Nanobody variants against a UPF0033 domain-containing protein

Target sequence: MTTDTTTIQVHQELDVRGLNCPMPLVKARQAIVKLDVGQVLKVISTDRGSVKDFQGWTKAANNVTLLAQSEAPGPDGKTLYLHYVQRTK

Starting nanobody (VHH), the binder: QVQLQESGGGLVQAGGSLRLSCAASERLSSIEAMGWYRQAPGKEREFVATIFSDGLTLYADSVKGRFTISRDNAKNTVYLQMNSLKPEDTAVYYCAALALEYGEFYEYWGQGTQVTVSS

Co-folded model of the target and the binder:
Amino acid sequence: MTTDTTTIQVHQELDVRGLNCPMPLVKARQAIVKLDVGQVLKVISTDRGSVKDFQGWTKAANNVTLLAQSEAPGPDGKTLYLHYVQRTK
Amino acid sequence: QVQLQESGGGLVQAGGSLRLSCAASERLSSIEAMGWYRQAPGKEREFVATIFSDGLTLYADSVKGRFTISRDNAKNTVYLQMNSLKPEDTAVYYCAALALEYGEFYEYWGQGTQVTVSS
């Protein structure tokens, strides 16, 4: 999995900061079905557990692929966990 | 409206096992996710495990490998199998359901069941 996300065209952002498992994944699954096939959702989470959750979801599902994950410093000192998910079906 | 009833709690020695059950008043197919949370005295309620309507499961790191969530649609029931229990697992365990109603998610909670793990 690459961490270089500067070349990924993002079609929608989903802000789930402050939400804990399972809500980041719940909202991401809801959002992805509203995108066109081929479009990319960027999910912004503060839940460290989301890293494994998104890997598990996208590995098991047949309608998405996980393009990248990265970390960034957040404005309040919390780490941001960024997930780039592409709708494939 | 979803009503949840937990059962299966009790006192167990460290290293032992318990199986919690949560019976739902509605068919599980109408519920997006069901899960378990726990609250120890003086602490905030924390996530334990969730199972989604399509079978995807999520676990807190503290229970991964020891706890297993599952569902039985015929009995309209979700289970939490707890193995290798530790005193730190002592808490009231709550079943929770996340239902999609009119485009919005609503959380429903059971009354809780006590799990006590003695050393």

The site on this UPF0033 domain-containing protein was mostly helical, with target C21 and P22 in an adjoining loop. Residues are numbered sequentially along each chain, not by an antibody scheme. All structures and outcomes here were computed, not measured.

In the starting design, binder F52, L56 and L58 in CDR2 covered a largely nonpolar patch formed by target P22, L25, V26 and W57, while binder F47 and T50 rested against the loop. Binder E32 and D54 formed salt bridges with target R29. From CDR3, binder L98 and F105 met target V26, and F105 also reached target Q30. Every mutation below was in the binder and was compared with the running best.

1. F52L+L58Y, when placed in the starting design, seemed strongly unfavorable to predicted binding. Binder F52 had lain across target P22, L25, V26 and R29, and binder L58 against target P22, L25 and D53. The variant could not be placed reliably on the target. Losing a ring at 52 or crowding the site at 58 could each have been responsible, and the starting design was retained.

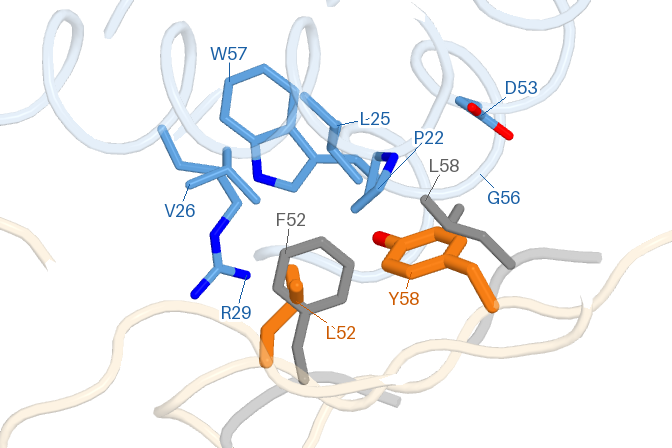
Binder F52L+L58Y is shown with old side chains in gray, new ones in orange, and target residues including P22, L25, R29 and D53 in blue. Dashes in these pictures mark polar contacts in a single prediction; the discussion ignores those that don't recur across predictions.

2. For L56F, the predicted binding verdict was favorable. The leucine had contacted only target W57, whereas the phenylalanine also reached target L25, G56 and A60. Glycine and alanine leave a shallow area on a helix surface, which the broad ring probably filled better. L56F was carried into the running best.

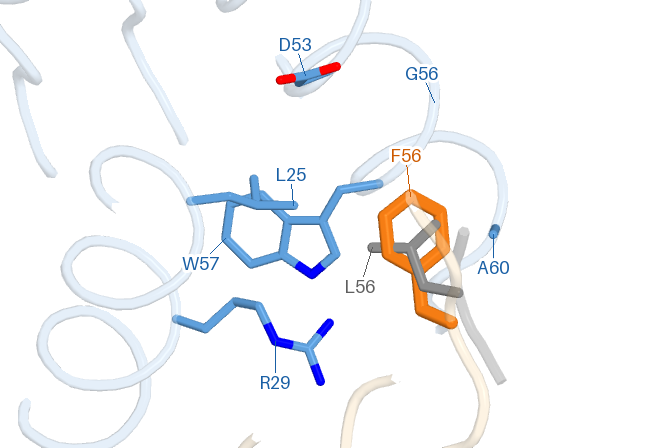
Binder L56F is shown with target L25, G56, W57 and A60.

3. With F52M+F56S introduced, binding was predicted to weaken greatly. The two binder rings had covered the target from L25, V26 and R29 across to W57 and A60, and without them no dependable binding mode emerged. A flexible methionine and a small polar serine probably could not replace that surface, though their effects were not separated. Neither was kept.

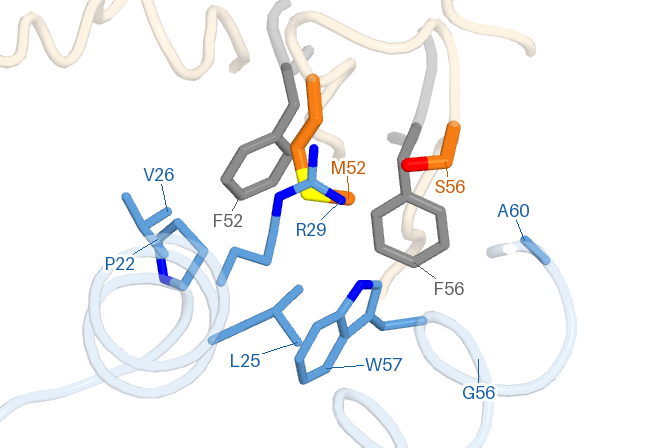
Binder F52M+F56S is shown with target L25, V26, R29, W57 and A60.

4. F52W, placed in the running best, appeared inconsequential for modelled binding. Tryptophan met target L25, V26 and R29 just as phenylalanine had, and binder F56 gained contact with target R29. There seemed to be room for the larger ring but no benefit from it, so F52 stayed.

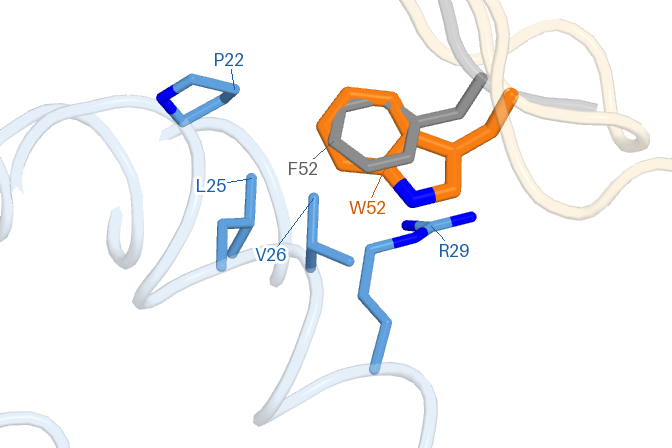
Binder F52W is shown with target P22, L25, V26 and R29.

5. For F52Y, the computed verdict was strongly unfavorable. Packing against target L25, V26 and R29 gave way to an uncertain placement, and the mutation was dropped. Since tryptophan had fitted, size alone was an unlikely cause. The hydroxyl at the ring's tip may have pointed into nonpolar surface with no hydrogen-bond partner.

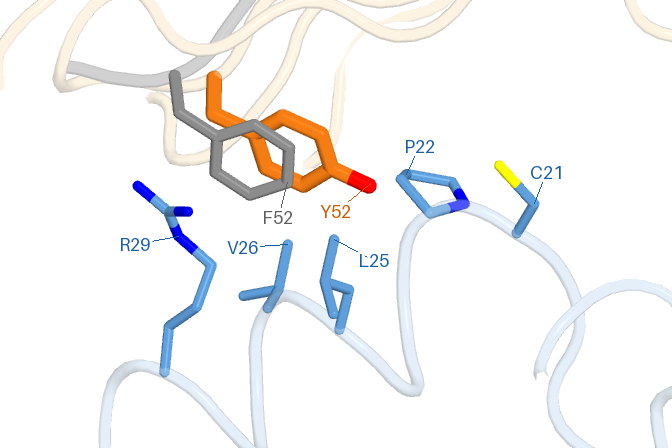
Binder F52Y is shown with target C21, P22, L25, V26 and R29.

6. With L100Y introduced, binding was expected to stay about the same. Binder L100 in CDR3 had only grazed target Q30, while tyrosine lay against it and hydrogen-bonded to target K34. The new contacts brought no clear gain, perhaps because an exposed hydrogen bond competes with water. The running best kept L100.

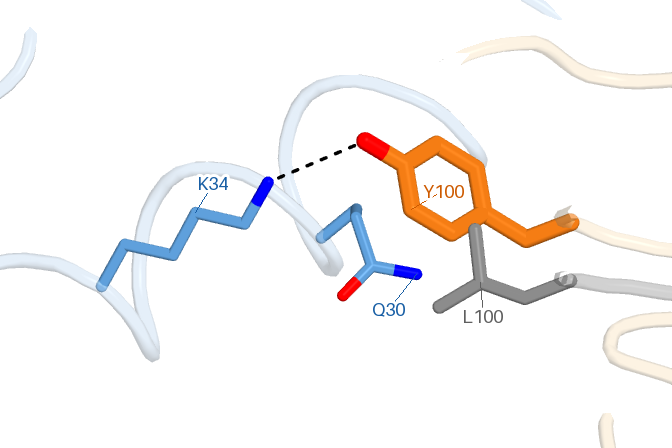
Binder L100Y is shown with target Q30 and K34.

7. F52H seemed highly unfavorable to predicted binding. Phenylalanine had covered target L25, V26 and R29, but the histidine variant had no trustworthy position on the target and was set aside. Although aromatic, histidine is smaller and more polar, which probably suited this patch poorly.

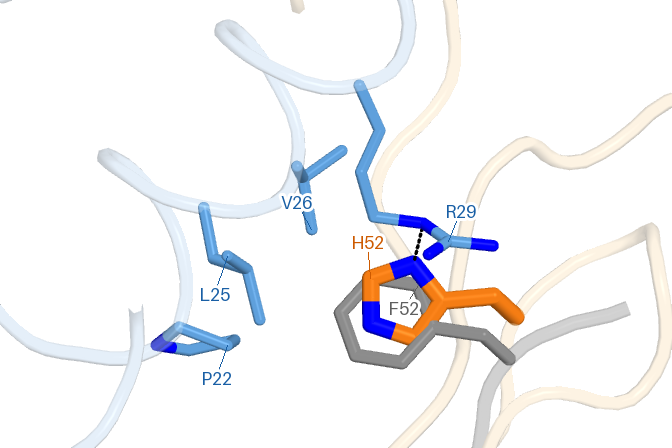
Binder F52H is shown with target P22, L25, V26 and R29.

8. For D54N, the modelled verdict was strongly unfavorable. Binder D54 had formed a salt bridge with target R29, and the variant gave no reliable complex. Asparagine is close to aspartate in size but neutral, suggesting that the negative charge was what mattered. D54 was retained.

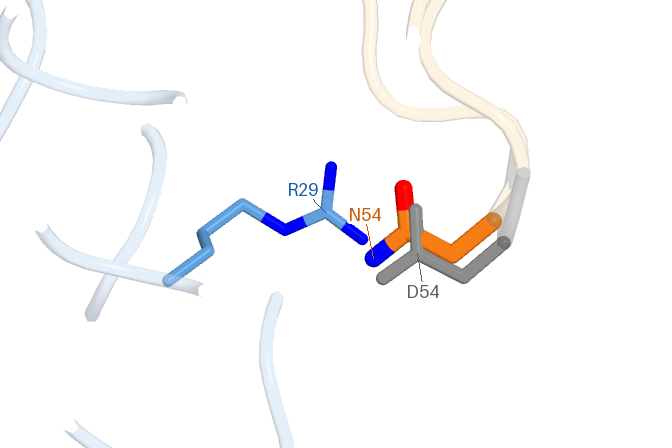
Binder D54N is shown with target R29.

9. With F52N in the binder, binding was predicted to weaken sharply. The ring that had rested on target L25, V26 and R29 was gone, and the binder's placement became uncertain. A short polar amide presumably could not cover these side chains. The running best was unchanged.

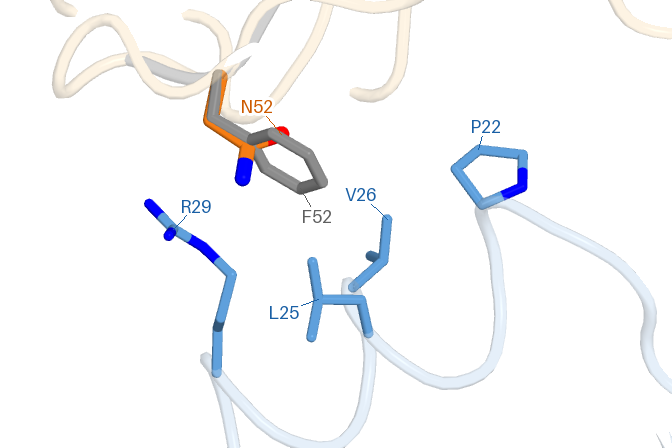
Binder F52N, laid onto the earlier design's pose, is shown with target P22, L25, V26 and R29.

10. F56W+L58V, placed in the running best, appeared very unfavorable to computed binding. Binder F56 had fitted against target L25, G56, W57 and A60, and binder L58 against target C21, P22, L25 and D53. No convincing arrangement was found for the variant, which was dropped. Tryptophan may have been too bulky, valine too short, or both.

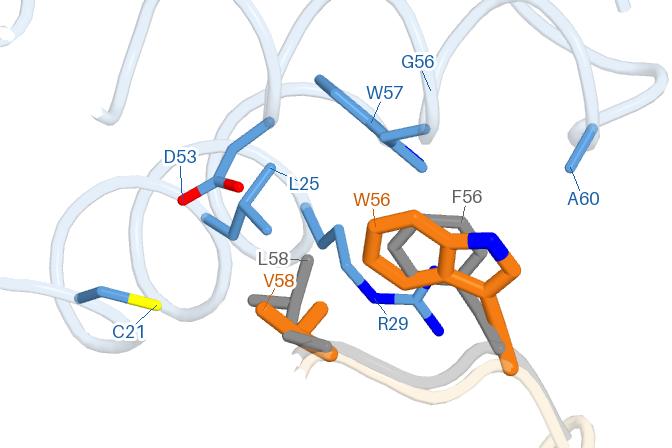
Binder F56W+L58V is shown with target C21, L25, D53, W57 and A60.

11. For L98I, the predicted verdict was favorable. Isoleucine kept the leucine's contacts with target M23 and V26 and added target P22. Elsewhere, binder Y37 gained a hydrogen bond to the backbone of target C21, binder F105 reached target K27, and binder E107 met target M23. Branching closer to the backbone may have seated CDR3 more snugly on this nonpolar stretch. L98I joined the running best.

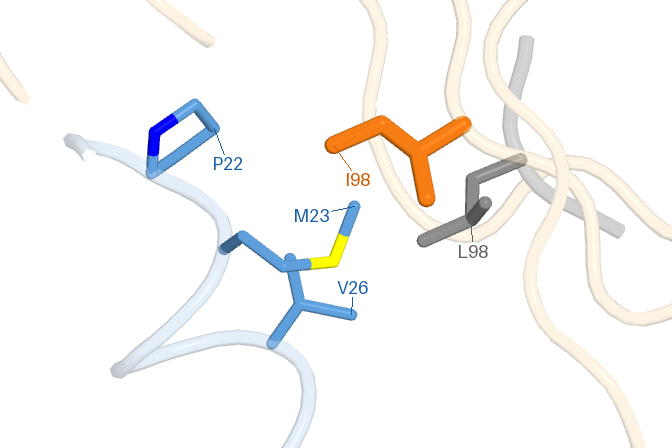
Binder L98I is shown with target P22, M23 and V26.

12. With F52W introduced alongside I98, modelled binding stayed about the same. Either ring contacted target L25, V26 and R29. Among the surrounding shifts, binder F56 gained target R29 and binder L100 gained target Q30, while binder Y37 lost its hydrogen bond and binder L58 lost target L25. The gains and losses may have cancelled, and F52 stayed.

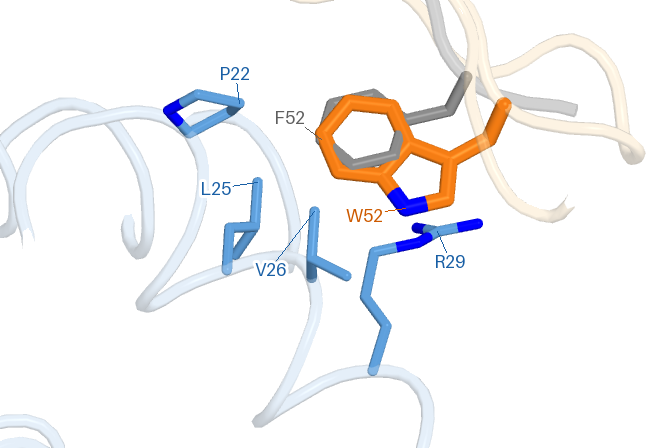
Binder F52W is shown beside target P22, L25, V26 and R29.

13. L58V+F105W seemed unfavorable to predicted binding. At binder 58, valine touched target C21 in place of L25 and D53. At binder 105, tryptophan kept target V26 and Q30 and hydrogen-bonded to the latter, but lost target K27. The lost packing may have outweighed the additions, although neither mutation could be blamed alone. Both were discarded.

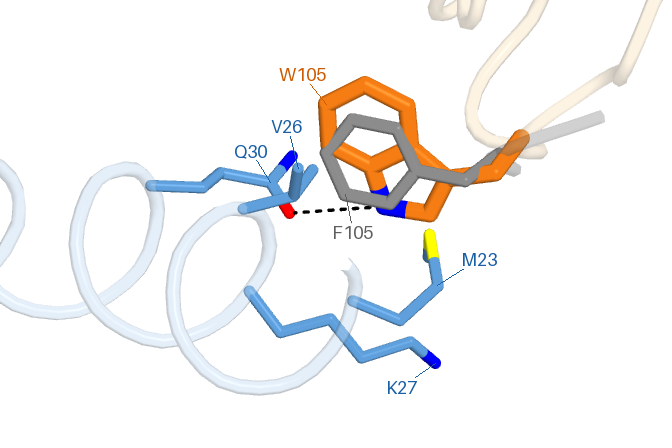
Binder F105W is shown with target M23, V26, K27 and Q30.

14. For F56N, the computed verdict was strongly unfavorable. Phenylalanine had sat firmly on target L25, G56, W57 and A60, whereas asparagine only brushed target R29, W57, A60 and A61. Together with round 2, this suggested that the position needed a broad nonpolar side chain. F56 was retained.

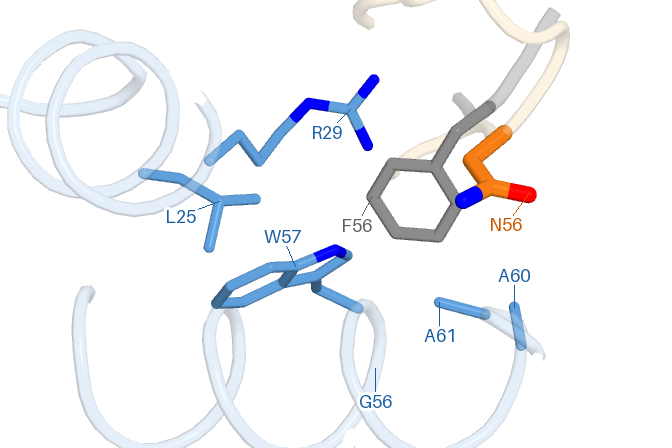
Binder F56N is shown with target L25, R29, G56, W57, A60 and A61.

15. With A99I introduced, binding was predicted to remain about the same. Neither side chain at this CDR3 position made lasting contact with the target, which probably explained the tolerance. Binder L58 gained target P22 and binder L100 gained target Q30, while binder I98 lost target P22 and binder Y37 lost its hydrogen bond. The mutation was not kept.

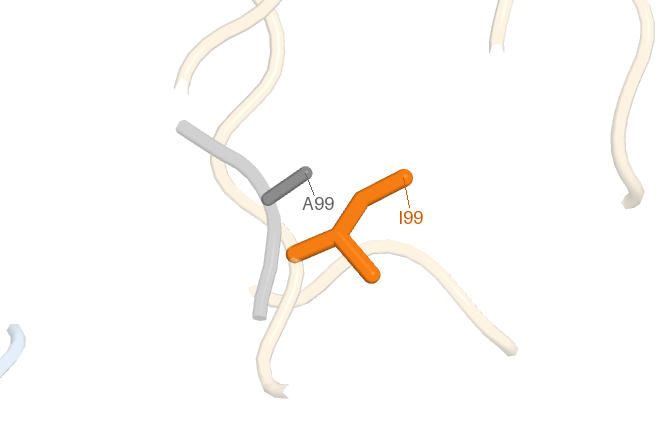
Binder A99I is shown with no target residue close enough to be drawn.

16. A99L+L100Y, placed in the running best, appeared favorable to predicted binding. Binder L100 had lacked a stable target contact, while tyrosine rested on target Q30 and hydrogen-bonded to target K34. Binder 99 had no persistent contact before or after, and some contacts elsewhere with target C21, P22 and M23 were lost. The contacts did not fully explain the gain, since L100Y had made the same ones to no benefit in round 6. Leucine at 99 or the earlier L98I may have helped position the loop. Both mutations were carried forward.

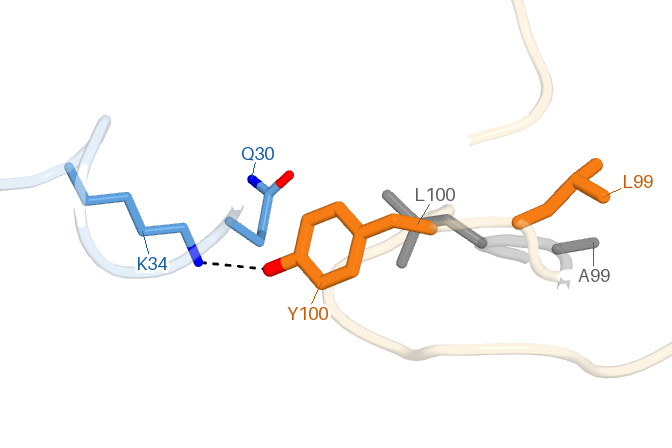
Binder A99L+L100Y is shown with target Q30 and K34.

17. For F52W on this background, the predicted verdict was neutral. Tryptophan preserved the contacts with target L25, V26 and R29, while binder F56 gained target R29 and binder L58 lost target L25. The larger ring again seemed to redistribute packing without improving it, and F52 stayed.

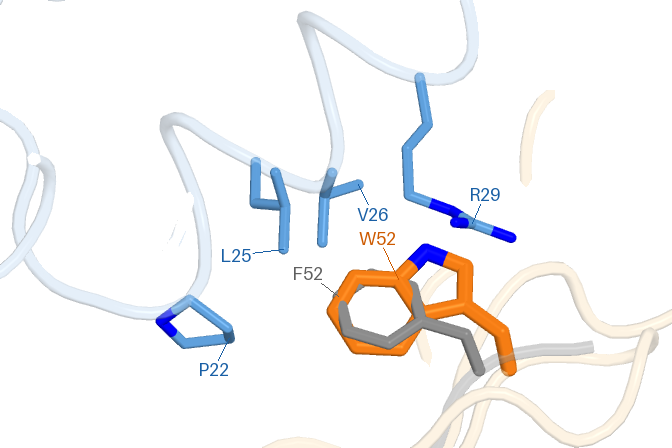
Binder F52W is shown next to target P22, L25, V26 and R29.

The overall best design came from round 16 and carried L56F+L98I+A99L+L100Y. Its predicted binding was far better than that of the starting design, and its interface was modelled with confidence.

Final sequence: QVQLQESGGGLVQAGGSLRLSCAASERLSSIEAMGWYRQAPGKEREFVATIFSDGFTLYADSVKGRFTISRDNAKNTVYLQMNSLKPEDTAVYYCAAILYEYGEFYEYWGQGTQVTVSS

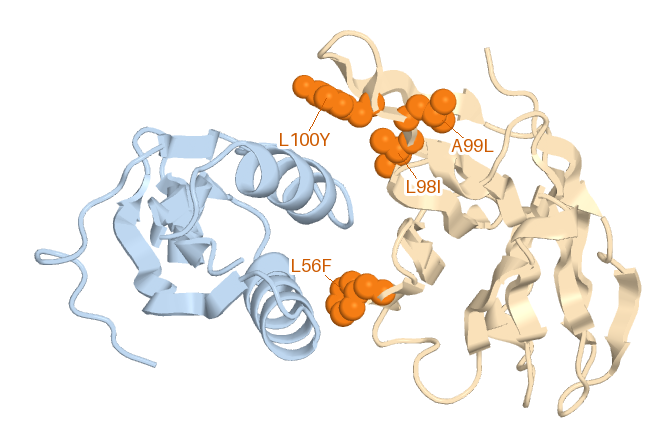
The whole final complex is shown with the target in pale blue, the binder in pale orange, and side chains that differ from the start as orange spheres.

For this target, the predictions favored a nonpolar CDR2 core with an acidic residue beside it. Binder 52 needed a large hydrophobic ring, phenylalanine or tryptophan, over target L25, V26 and R29. Phenylalanine did best at binder 56, against target G56, W57 and A60, and aspartate was favored at binder 54, opposite target R29. Binder F47 and T50 near target P22, and binder D61 in a salt bridge with target K52, also belonged to the final interface but were never varied.

In CDR3, the predictions favored isoleucine at binder 98 against target M23 and V26, and binder L99 with Y100 as a pair, the tyrosine reaching target Q30 and K34. They supported keeping binder L58 and F105, although replacements there were tested only in combinations. They argued most clearly against tyrosine, histidine or asparagine at binder 52, a small polar side chain at binder 56, and loss of the charge at binder 54.